The target is an ArnR1-like winged helix-turn-helix domain-containing protein, or possibly one domain of it.

Target sequence: MAEYRTHMKIIGDILSTTRDDLQDEDGATVTYLIRKANVSHSRISRILKTLVSQGLLEQVDSQGSNKYKISPTGREFLQAYYKFTSFADNFGLNI

The binder is a helical miniprotein of 85 residues that starts as: SFEEDVEELFKLARKHVETSGGSGVDELLRNFRDFLYFLYFYKRILSGEGEDDEEAKKRIEEIMELLEEFMEELMKKKKKKKKKQ

This is the structural model for those sequences.
Amino acid sequence: MAEYRTHMKIIGDILSTTRDDLQDEDGATVTYLIRKANVSHSRISRILKTLVSQGLLEQVDSQGSNKYKISPTGREFLQAYYKFTSFADNFGLNI
Amino acid sequence: SFEEDVEELFKLARKHVETSGGSGVDELLRNFRDFLYFLYFYKRILSGEGEDDEEAKKRIEEIMELLEEFMEELMKKKKKKKKKQ
Repeated sequence: MAEYRTHMKIIGDILSTTRDDLQDEDGATVTYLIRKANVSHSRISRILKTLVSQGLLEQVDSQGSNKYKISPTGREFLQAYYKFTSFADNFGLNI
Repeated sequence: SFEEDVEELFKLARKHVETSGGSGVDELLRNFRDFLYFLYFYKRILSGEGEDDEEAKKRIEEIMELLEEFMEELMKKKKKKKKKQ
């Protein structure tokens, strides 16, 4: 199947999704992230916990739902990731 | 795999340096420094969940070592070229 991704790429997809869902200012729900990042519920729970604990995501506790938005540190990580993928793309690699 | 992609990247970058006569080594070194910084940061993420990705963490550390060795190789070639002037 064409669904195999590295753990690094999964992290990047999650972060970019939380960055792009800023129009609501509340962030992205877990259900939205599961769908957009194509990651199982159990796996995404561990990843979100890690990203929050490392300061890459901020958990917004709004009434009735938990939402996640990218932190300033998460933006720095995503920029570093894009520099790497852009560099690899110059050599014809899709990392 | 990610490791295979990184090793292919090293191979292509080495070929690029050889065919360009050393032109662009400074830009290549900057890109590899940014990549090394990214890998250090990514290793922190893997460590945050304890031991669930220890094999991935070890592979990342091996890639970081290879990257540092390759960067040293590039810097030595740059310094040799400077001395010939």

The site is largely hydrophobic. It follows the target helix bearing Phe77, Ala80, Tyr81, Phe84, Phe87 and Phe91 into a loop with Leu93 and Ile95, and also takes in His7, Met8, Ile11, Thr50, Gln54 and Leu56. The binder covers it with its first two helices.

All structures and binding effects here are computed, not measured. Each design adds mutations to the running best, initially the starting binder.

Design 1 combines Phe2Tyr and Leu28Phe. In the binder's first helix, Phe2 lies against target Thr6, Met8, Phe84 and Ile95; in its second, Leu28 touches target Phe87. The pair is predicted to underperform the running best. No reliable pose emerges, so we can only infer that the added hydroxyl or the bulkier ring fits poorly.

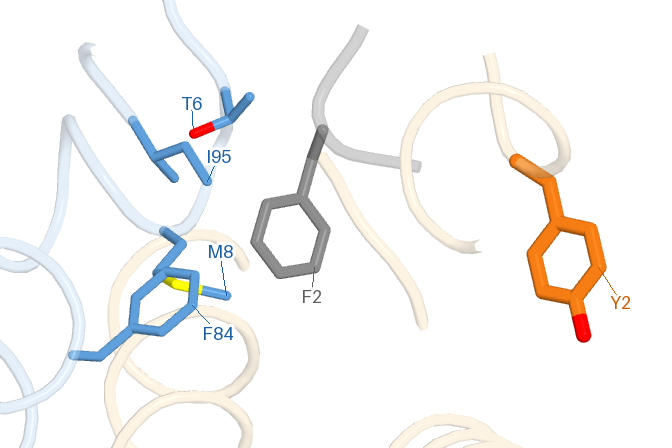
Phe2Tyr overlaid on the earlier pose, with the old side chain gray, the new one orange, and target Thr6, Met8, Phe84 and Ile95 blue. In every panel, a dashed line is a polar contact in that particular model; a bond that most other predictions lack is treated as absent in the text.

Design 2 makes Leu28Ile, at the contact with target Phe87, and Asp53Ile, at a loop position with no steady partner. In silico, this should lower affinity. The binder's placement becomes uncertain. Isoleucine branches next to the backbone and may pack differently from leucine, though the loop change could also matter.

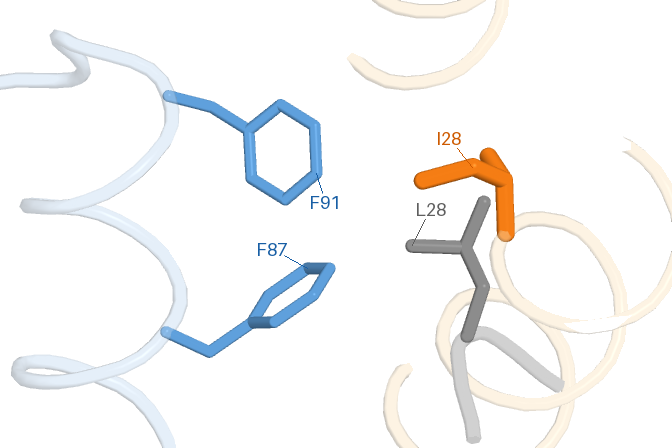
Leu28Ile beside target Phe87 and Phe91.

Design 3 pairs Leu9Val with Leu39Phe. Binder Leu9 nestles among target Phe87, Phe91 and Leu93, while binder Leu39 has no consistent contact. If you make these mutations, predicted binding goes down. There is no dependable pose, but valine may be too short to reach that hydrophobic cluster.

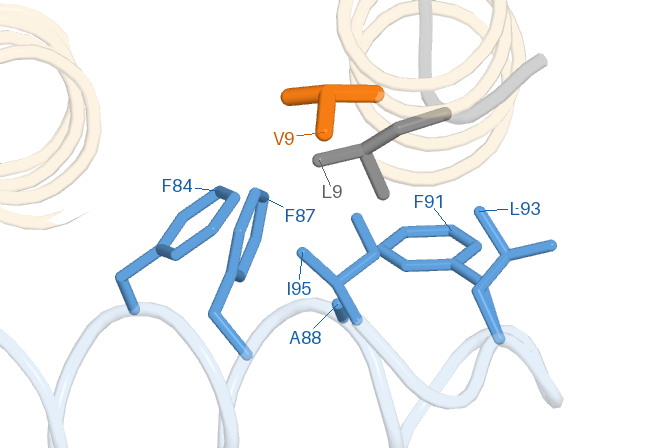
Leu9Val overlaid on the earlier pose, near target Phe87, Phe91 and Leu93.

Design 4 changes neighbors in the second helix, Tyr37Phe and Phe38Leu. The tyrosine grazes target Glu76 and Ala80, and the phenylalanine sits among target Met8, Phe77, Ala80 and Tyr81. This design is predicted to outperform the running best, and both mutations carry forward. Binder Leu38 keeps the ring's partners and adds target Phe84, while binder Phe37 makes no steady contact. Binder Tyr42 gains a hydrogen bond to target His7 and packing against target Ile11, and target Phe84 trades binder Phe2 for Leu9. The smaller leucine may let the helix seat better, although either mutation could be responsible.

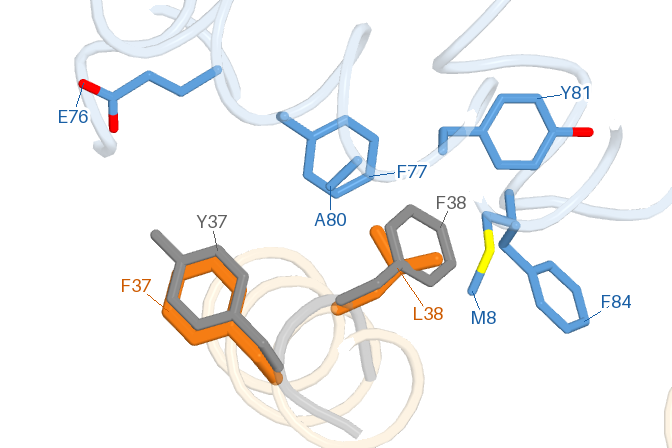
Phe38Leu and Tyr37Phe with target Met8, Glu76, Phe77, Ala80, Tyr81 and Phe84.

Design 5 introduces Tyr42Ala and Leu46Gln. The tyrosine hydrogen-bonds to target His7 and also touches target Met8 and Ile11; the leucine only brushes that histidine. In silico, affinity should fall sharply. No trustworthy pose results. Alanine supplies neither ring nor hydroxyl, making it the likelier cause.

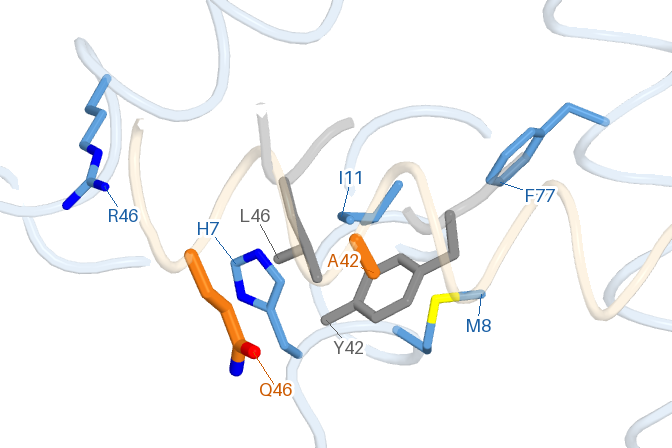
Tyr42Ala and Leu46Gln near target His7, Met8 and Ile11.

Design 6 combines Leu28Ile, at the contact with target Phe87, and Leu38Lys, in the pocket around target Met8 and Phe77. Make these changes and predicted binding drops steeply. The pose is unresolved, but burying a charged lysine among hydrophobic side chains would probably be costly.

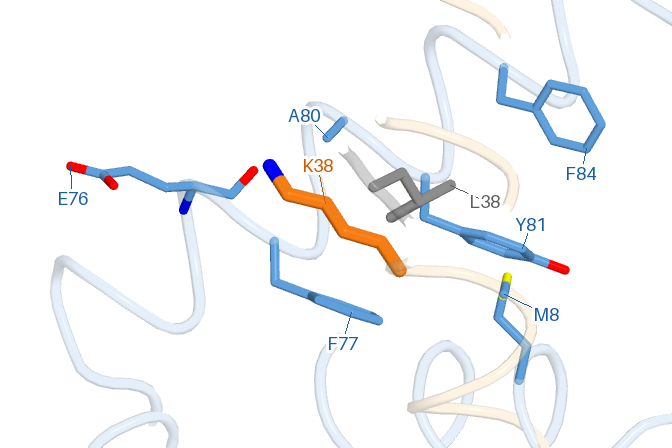
Leu38Lys overlaid on the earlier pose, among target Met8, Phe77, Tyr81 and Phe84.

Design 7 makes Val6Ala in the first helix and Met71Val in the third. Neither original residue touches the target steadily. The pair is predicted to outperform the running best by a wide margin, and both carry forward. Binder Ala6 now meets target Phe84, while binder Val71 still has no steady contact. Binder Phe2 gains target Met8 and Phe84, and binder Leu9 gains target Ala88. In exchange, binder Leu28 loses target Phe91, and binder Asn31 and Phe32 lose target Phe87. Small, helix-favoring alanine may let the first helix lean closer, though its effect is not isolated.

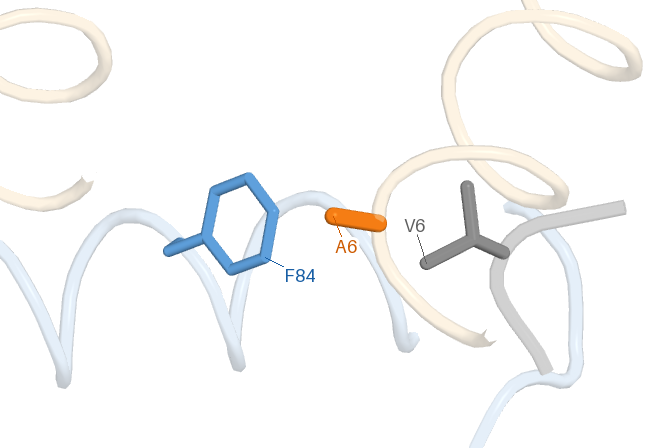
Val6Ala beside target Phe84.

Design 8 pairs Leu39Phe with Arg44Lys. The leucine has no regular partner, whereas the arginine lies against target Gln54 and hydrogen-bonds to it. In silico, affinity should be much lower. No convincing pose is found. Lysine keeps the charge but may lack the necessary reach and bonding geometry, or the new ring may disturb the binder's own packing.

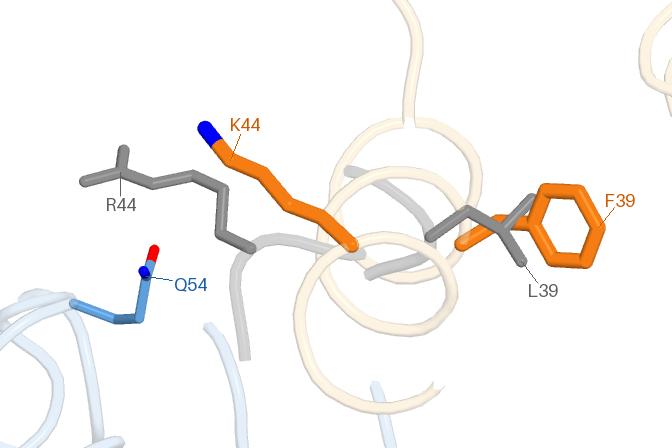
Arg44Lys and Leu39Phe with target Gln54.

Design 9 makes Leu9Val and Phe41Asn. The leucine now touches target Phe84, Phe87, Ala88, Phe91 and Leu93; the phenylalanine covers target Leu56, Thr73 and Phe77. If you make both, predicted binding goes far down. The placement is uncertain, but both mutations remove hydrophobic surface and plausibly weaken separate anchors.

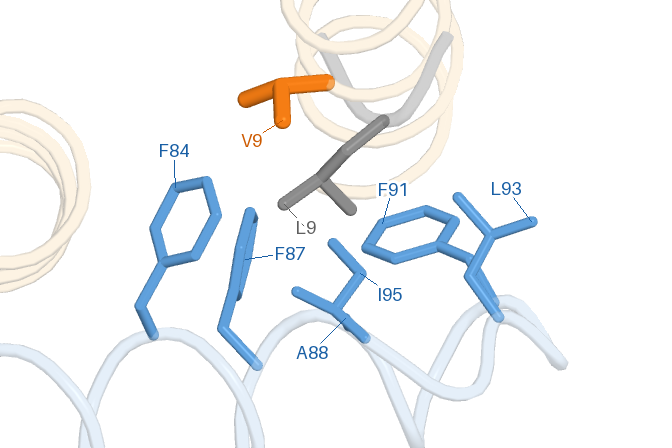
Leu9Val overlaid on the earlier pose, among target Phe84, Phe87, Ala88, Phe91 and Leu93.

Design 10 introduces Asp5Gly and His16Arg, whose original residues touch target Ile95 and Phe91, respectively. It is predicted to roughly match the running best, so neither mutation is kept. The glycine only skims target Leu93 and Ile95, and the arginine preserves the contact with target Phe91. These positions appear tolerant, unless opposing effects cancel.

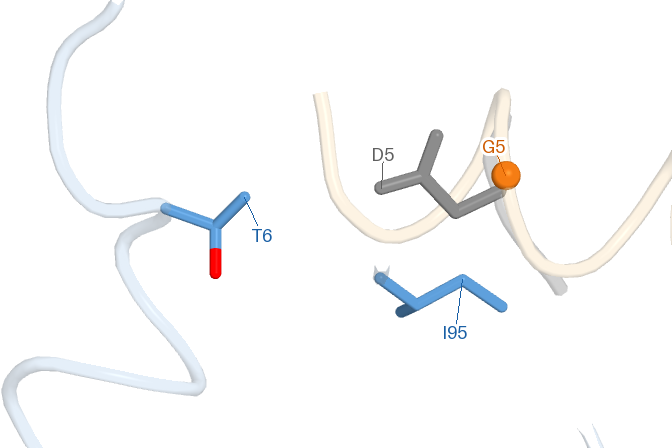
Asp5Gly near target Thr6 and Ile95.

Design 11 combines Leu28Phe, where leucine rests on target Phe87, with Asp53Gln, where the loop aspartate has no steady contact. In silico, this should greatly lower affinity. No reliable pose shows why, although the shared mutation with design 1 suggests that a ring fits poorly at binder position 28.

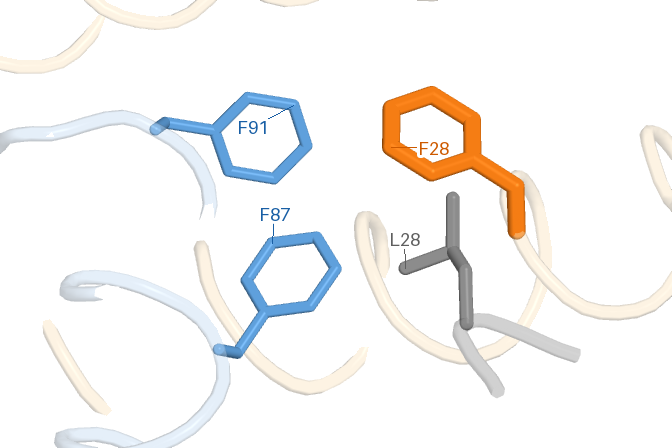
Leu28Phe beside target Phe87 and Phe91.

Design 12 makes Glu27Leu and Leu28Phe. Both original residues touch target Phe87, and the glutamate hydrogen-bonds to target Asn90. With these in place, predicted binding falls substantially. Binder Leu27 still touches that ring but cannot make the hydrogen bond, and binder Phe28 hardly reaches it. Binder Phe2, Phe10 and Phe35 lose target Ile95, Phe84 and Lys83, respectively. The larger side chain may shift the binder rather than improve its packing.

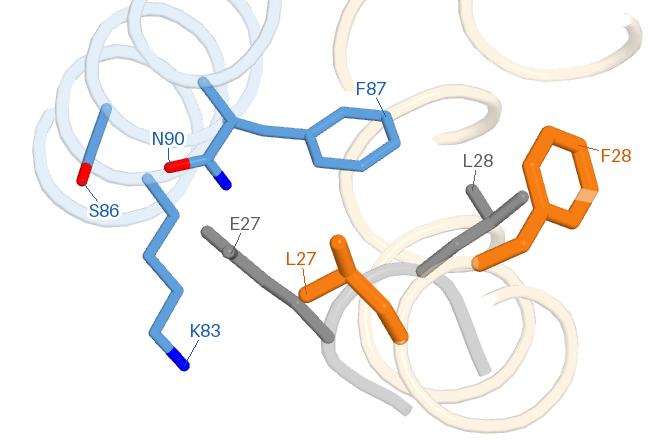
Glu27Leu and Leu28Phe with target Lys83, Ser86, Phe87 and Asn90.

Design 13 pairs Phe41Arg, at the patch formed by target Leu56, Thr73 and Phe77, with Arg44Asn, at the hydrogen bond to target Gln54. It is predicted to trail the running best by far. The new arginine merely grazes target Thr73, and the asparagine finds no stable partner. A charge probably suits this greasy patch poorly, and asparagine seems too short to replace arginine.

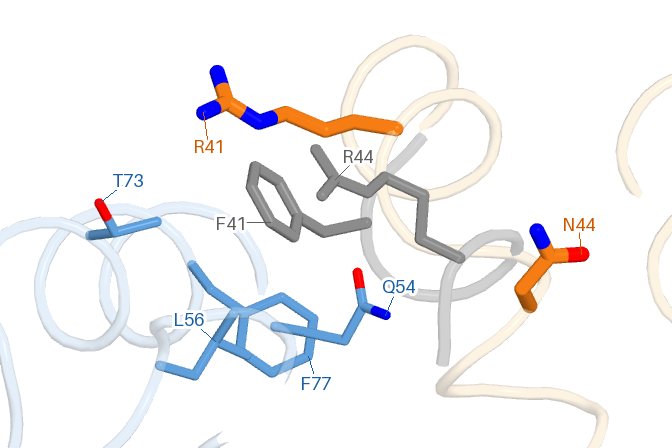
Phe41Arg and Arg44Asn with target Gln54, Leu56, Thr73 and Phe77.

Design 14 introduces Arg44His and Glu49Leu. The arginine bonds to target Gln54; the glutamate, in a loop, hydrogen-bonds to target His7 and touches target Thr50. In silico, affinity should drop markedly. Binder His44 still touches target Gln54, and binder Leu49 meets target His7, Arg46 and Ile47, but both hydrogen bonds disappear. The new packing apparently does not compensate.

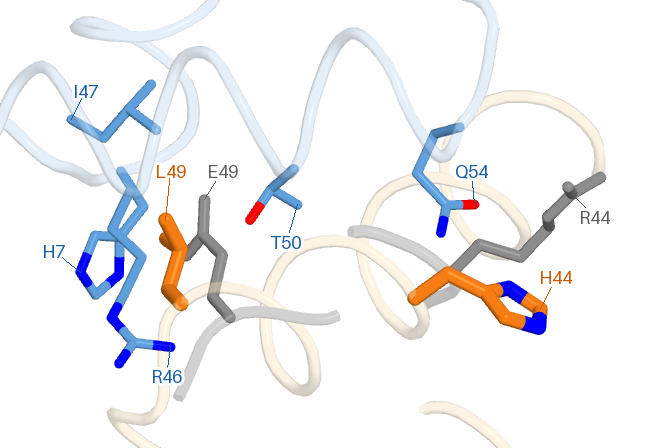
Glu49Leu and Arg44His with target His7, Arg46, Ile47, Thr50 and Gln54.

Design 15 makes Leu28Lys and Arg44Ile, replacing partners of target Phe87 and Gln54. If you make this pair, predicted binding weakens greatly. The pose is doubtful, but the likely costs are a charge at a hydrophobic contact and a side chain unable to hydrogen-bond at a polar one.

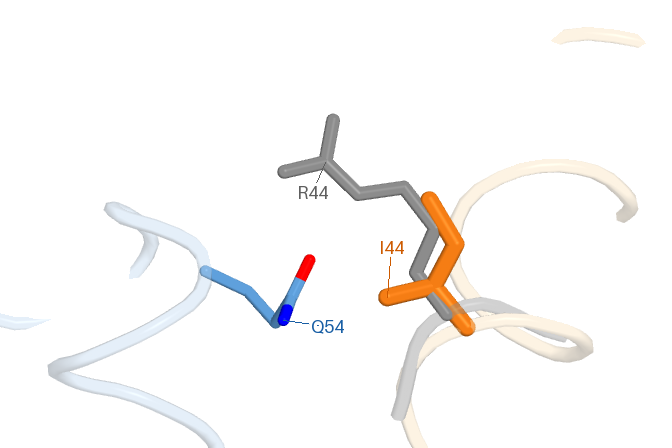
Arg44Ile beside target Gln54.

Design 16 combines Phe2Ile and Leu38Ala. The phenylalanine touches target Met8, Phe84 and Ile95, and the leucine fills the pocket beside target Phe77 and Tyr81. The prediction places it far below the running best. No clear pose emerges. Alanine may leave the pocket underfilled, and isoleucine may cover less surface than the ring.

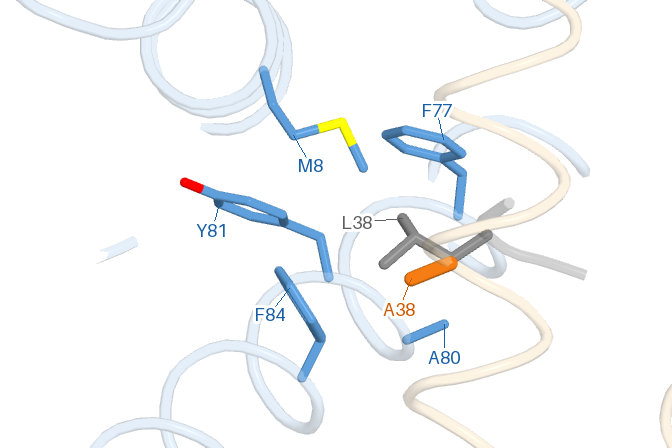
Leu38Ala among target Met8, Phe77, Ala80, Tyr81 and Phe84.

Design 17 pairs Glu8Lys, at a contact with target Leu93, and Arg44Trp, at the bond to target Gln54. In silico, this should reduce affinity considerably. The lysine keeps its contact, but the tryptophan scarcely meets the glutamine and forms no hydrogen bond to it. Binder Asp34 and Ile45 also lose packing against target Lys83 and Leu56, respectively. Losing the arginine looks like the main cost.

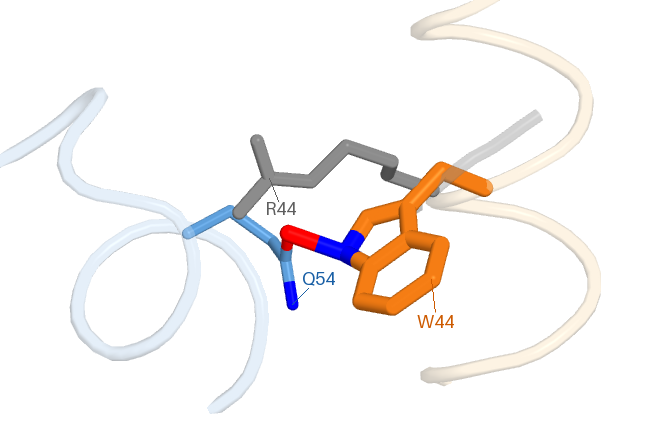
Arg44Trp beside target Gln54.

Design 18 makes Glu27Asp and Leu38Phe. The glutamate reaches target Phe87 and Asn90, and the leucine occupies the pocket between target Phe77 and Phe84. Make both and predicted binding goes down sharply. There is no reliable pose. The result fits a preference for leucine in that pocket, but the shorter aspartate could also miss its hydrogen bond.

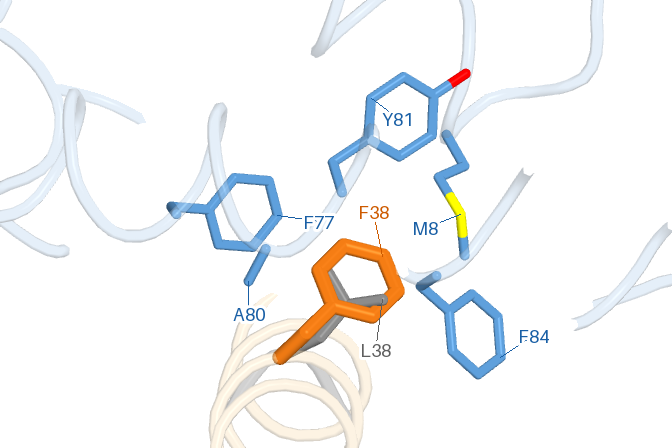
Leu38Phe among target Met8, Phe77, Ala80, Tyr81 and Phe84.

Design 19 introduces Leu9Ile and Phe41Tyr. The leucine sits in the cluster around target Phe87 and Phe91, and the phenylalanine covers target Leu56, Thr73 and Phe77. The pair is predicted to underperform the running best severely. The placement is again uncertain. Even these conservative changes, a shifted branch and an added hydroxyl, may upset a close fit.

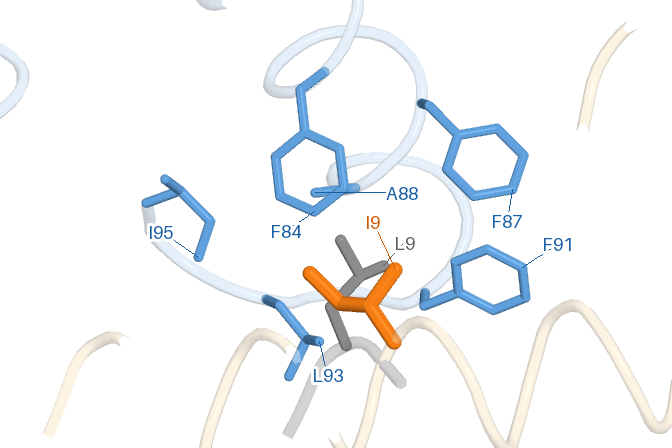
Leu9Ile among target Phe84, Phe87, Ala88, Phe91 and Leu93.

The overall best is design 7, which carries Val6Ala, Tyr37Phe, Phe38Leu and Met71Val. It is predicted to bind far better than the start, with a confidently modelled interface.

Its sequence is: SFEEDAEELFKLARKHVETSGGSGVDELLRNFRDFLFLLYFYKRILSGEGEDDEEAKKRIEEIMELLEEFVEELMKKKKKKKKKQ

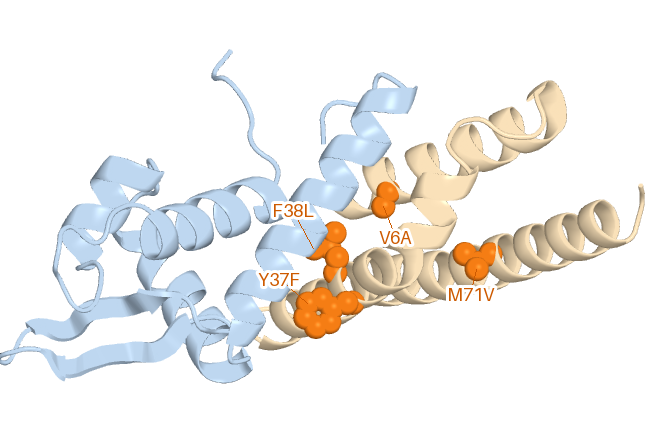
The final complex, with the target pale blue, the binder pale orange and side chains that differ from the start as orange spheres.

For this target, the predictions favor closely fitted hydrophobic side chains, although every mutation comes paired, so preferences at single positions remain inferences. On the binder's first helix, they favor Phe2 against target Met8 and Ile95, a small Ala6 against target Phe84, and Leu9 amid the target's aromatic rings. On the second, they favor Leu28 on target Phe87, Leu38 in the pocket by target Tyr81, Phe41 over target Leu56 and Phe77, and Tyr42 beside target His7 and Met8. Around this core, they favor long polar side chains: binder Glu27, Arg44 and Glu49, hydrogen-bonding to target Asn90, Gln54 and His7, respectively.

Binder positions 5 and 16 appear more forgiving. Elsewhere, the predictions argue against putting charges on hydrophobic patches, trimming anchors to alanine, swapping interface leucines for aromatic or beta-branched residues, and giving up the hydrogen bonds at the rim.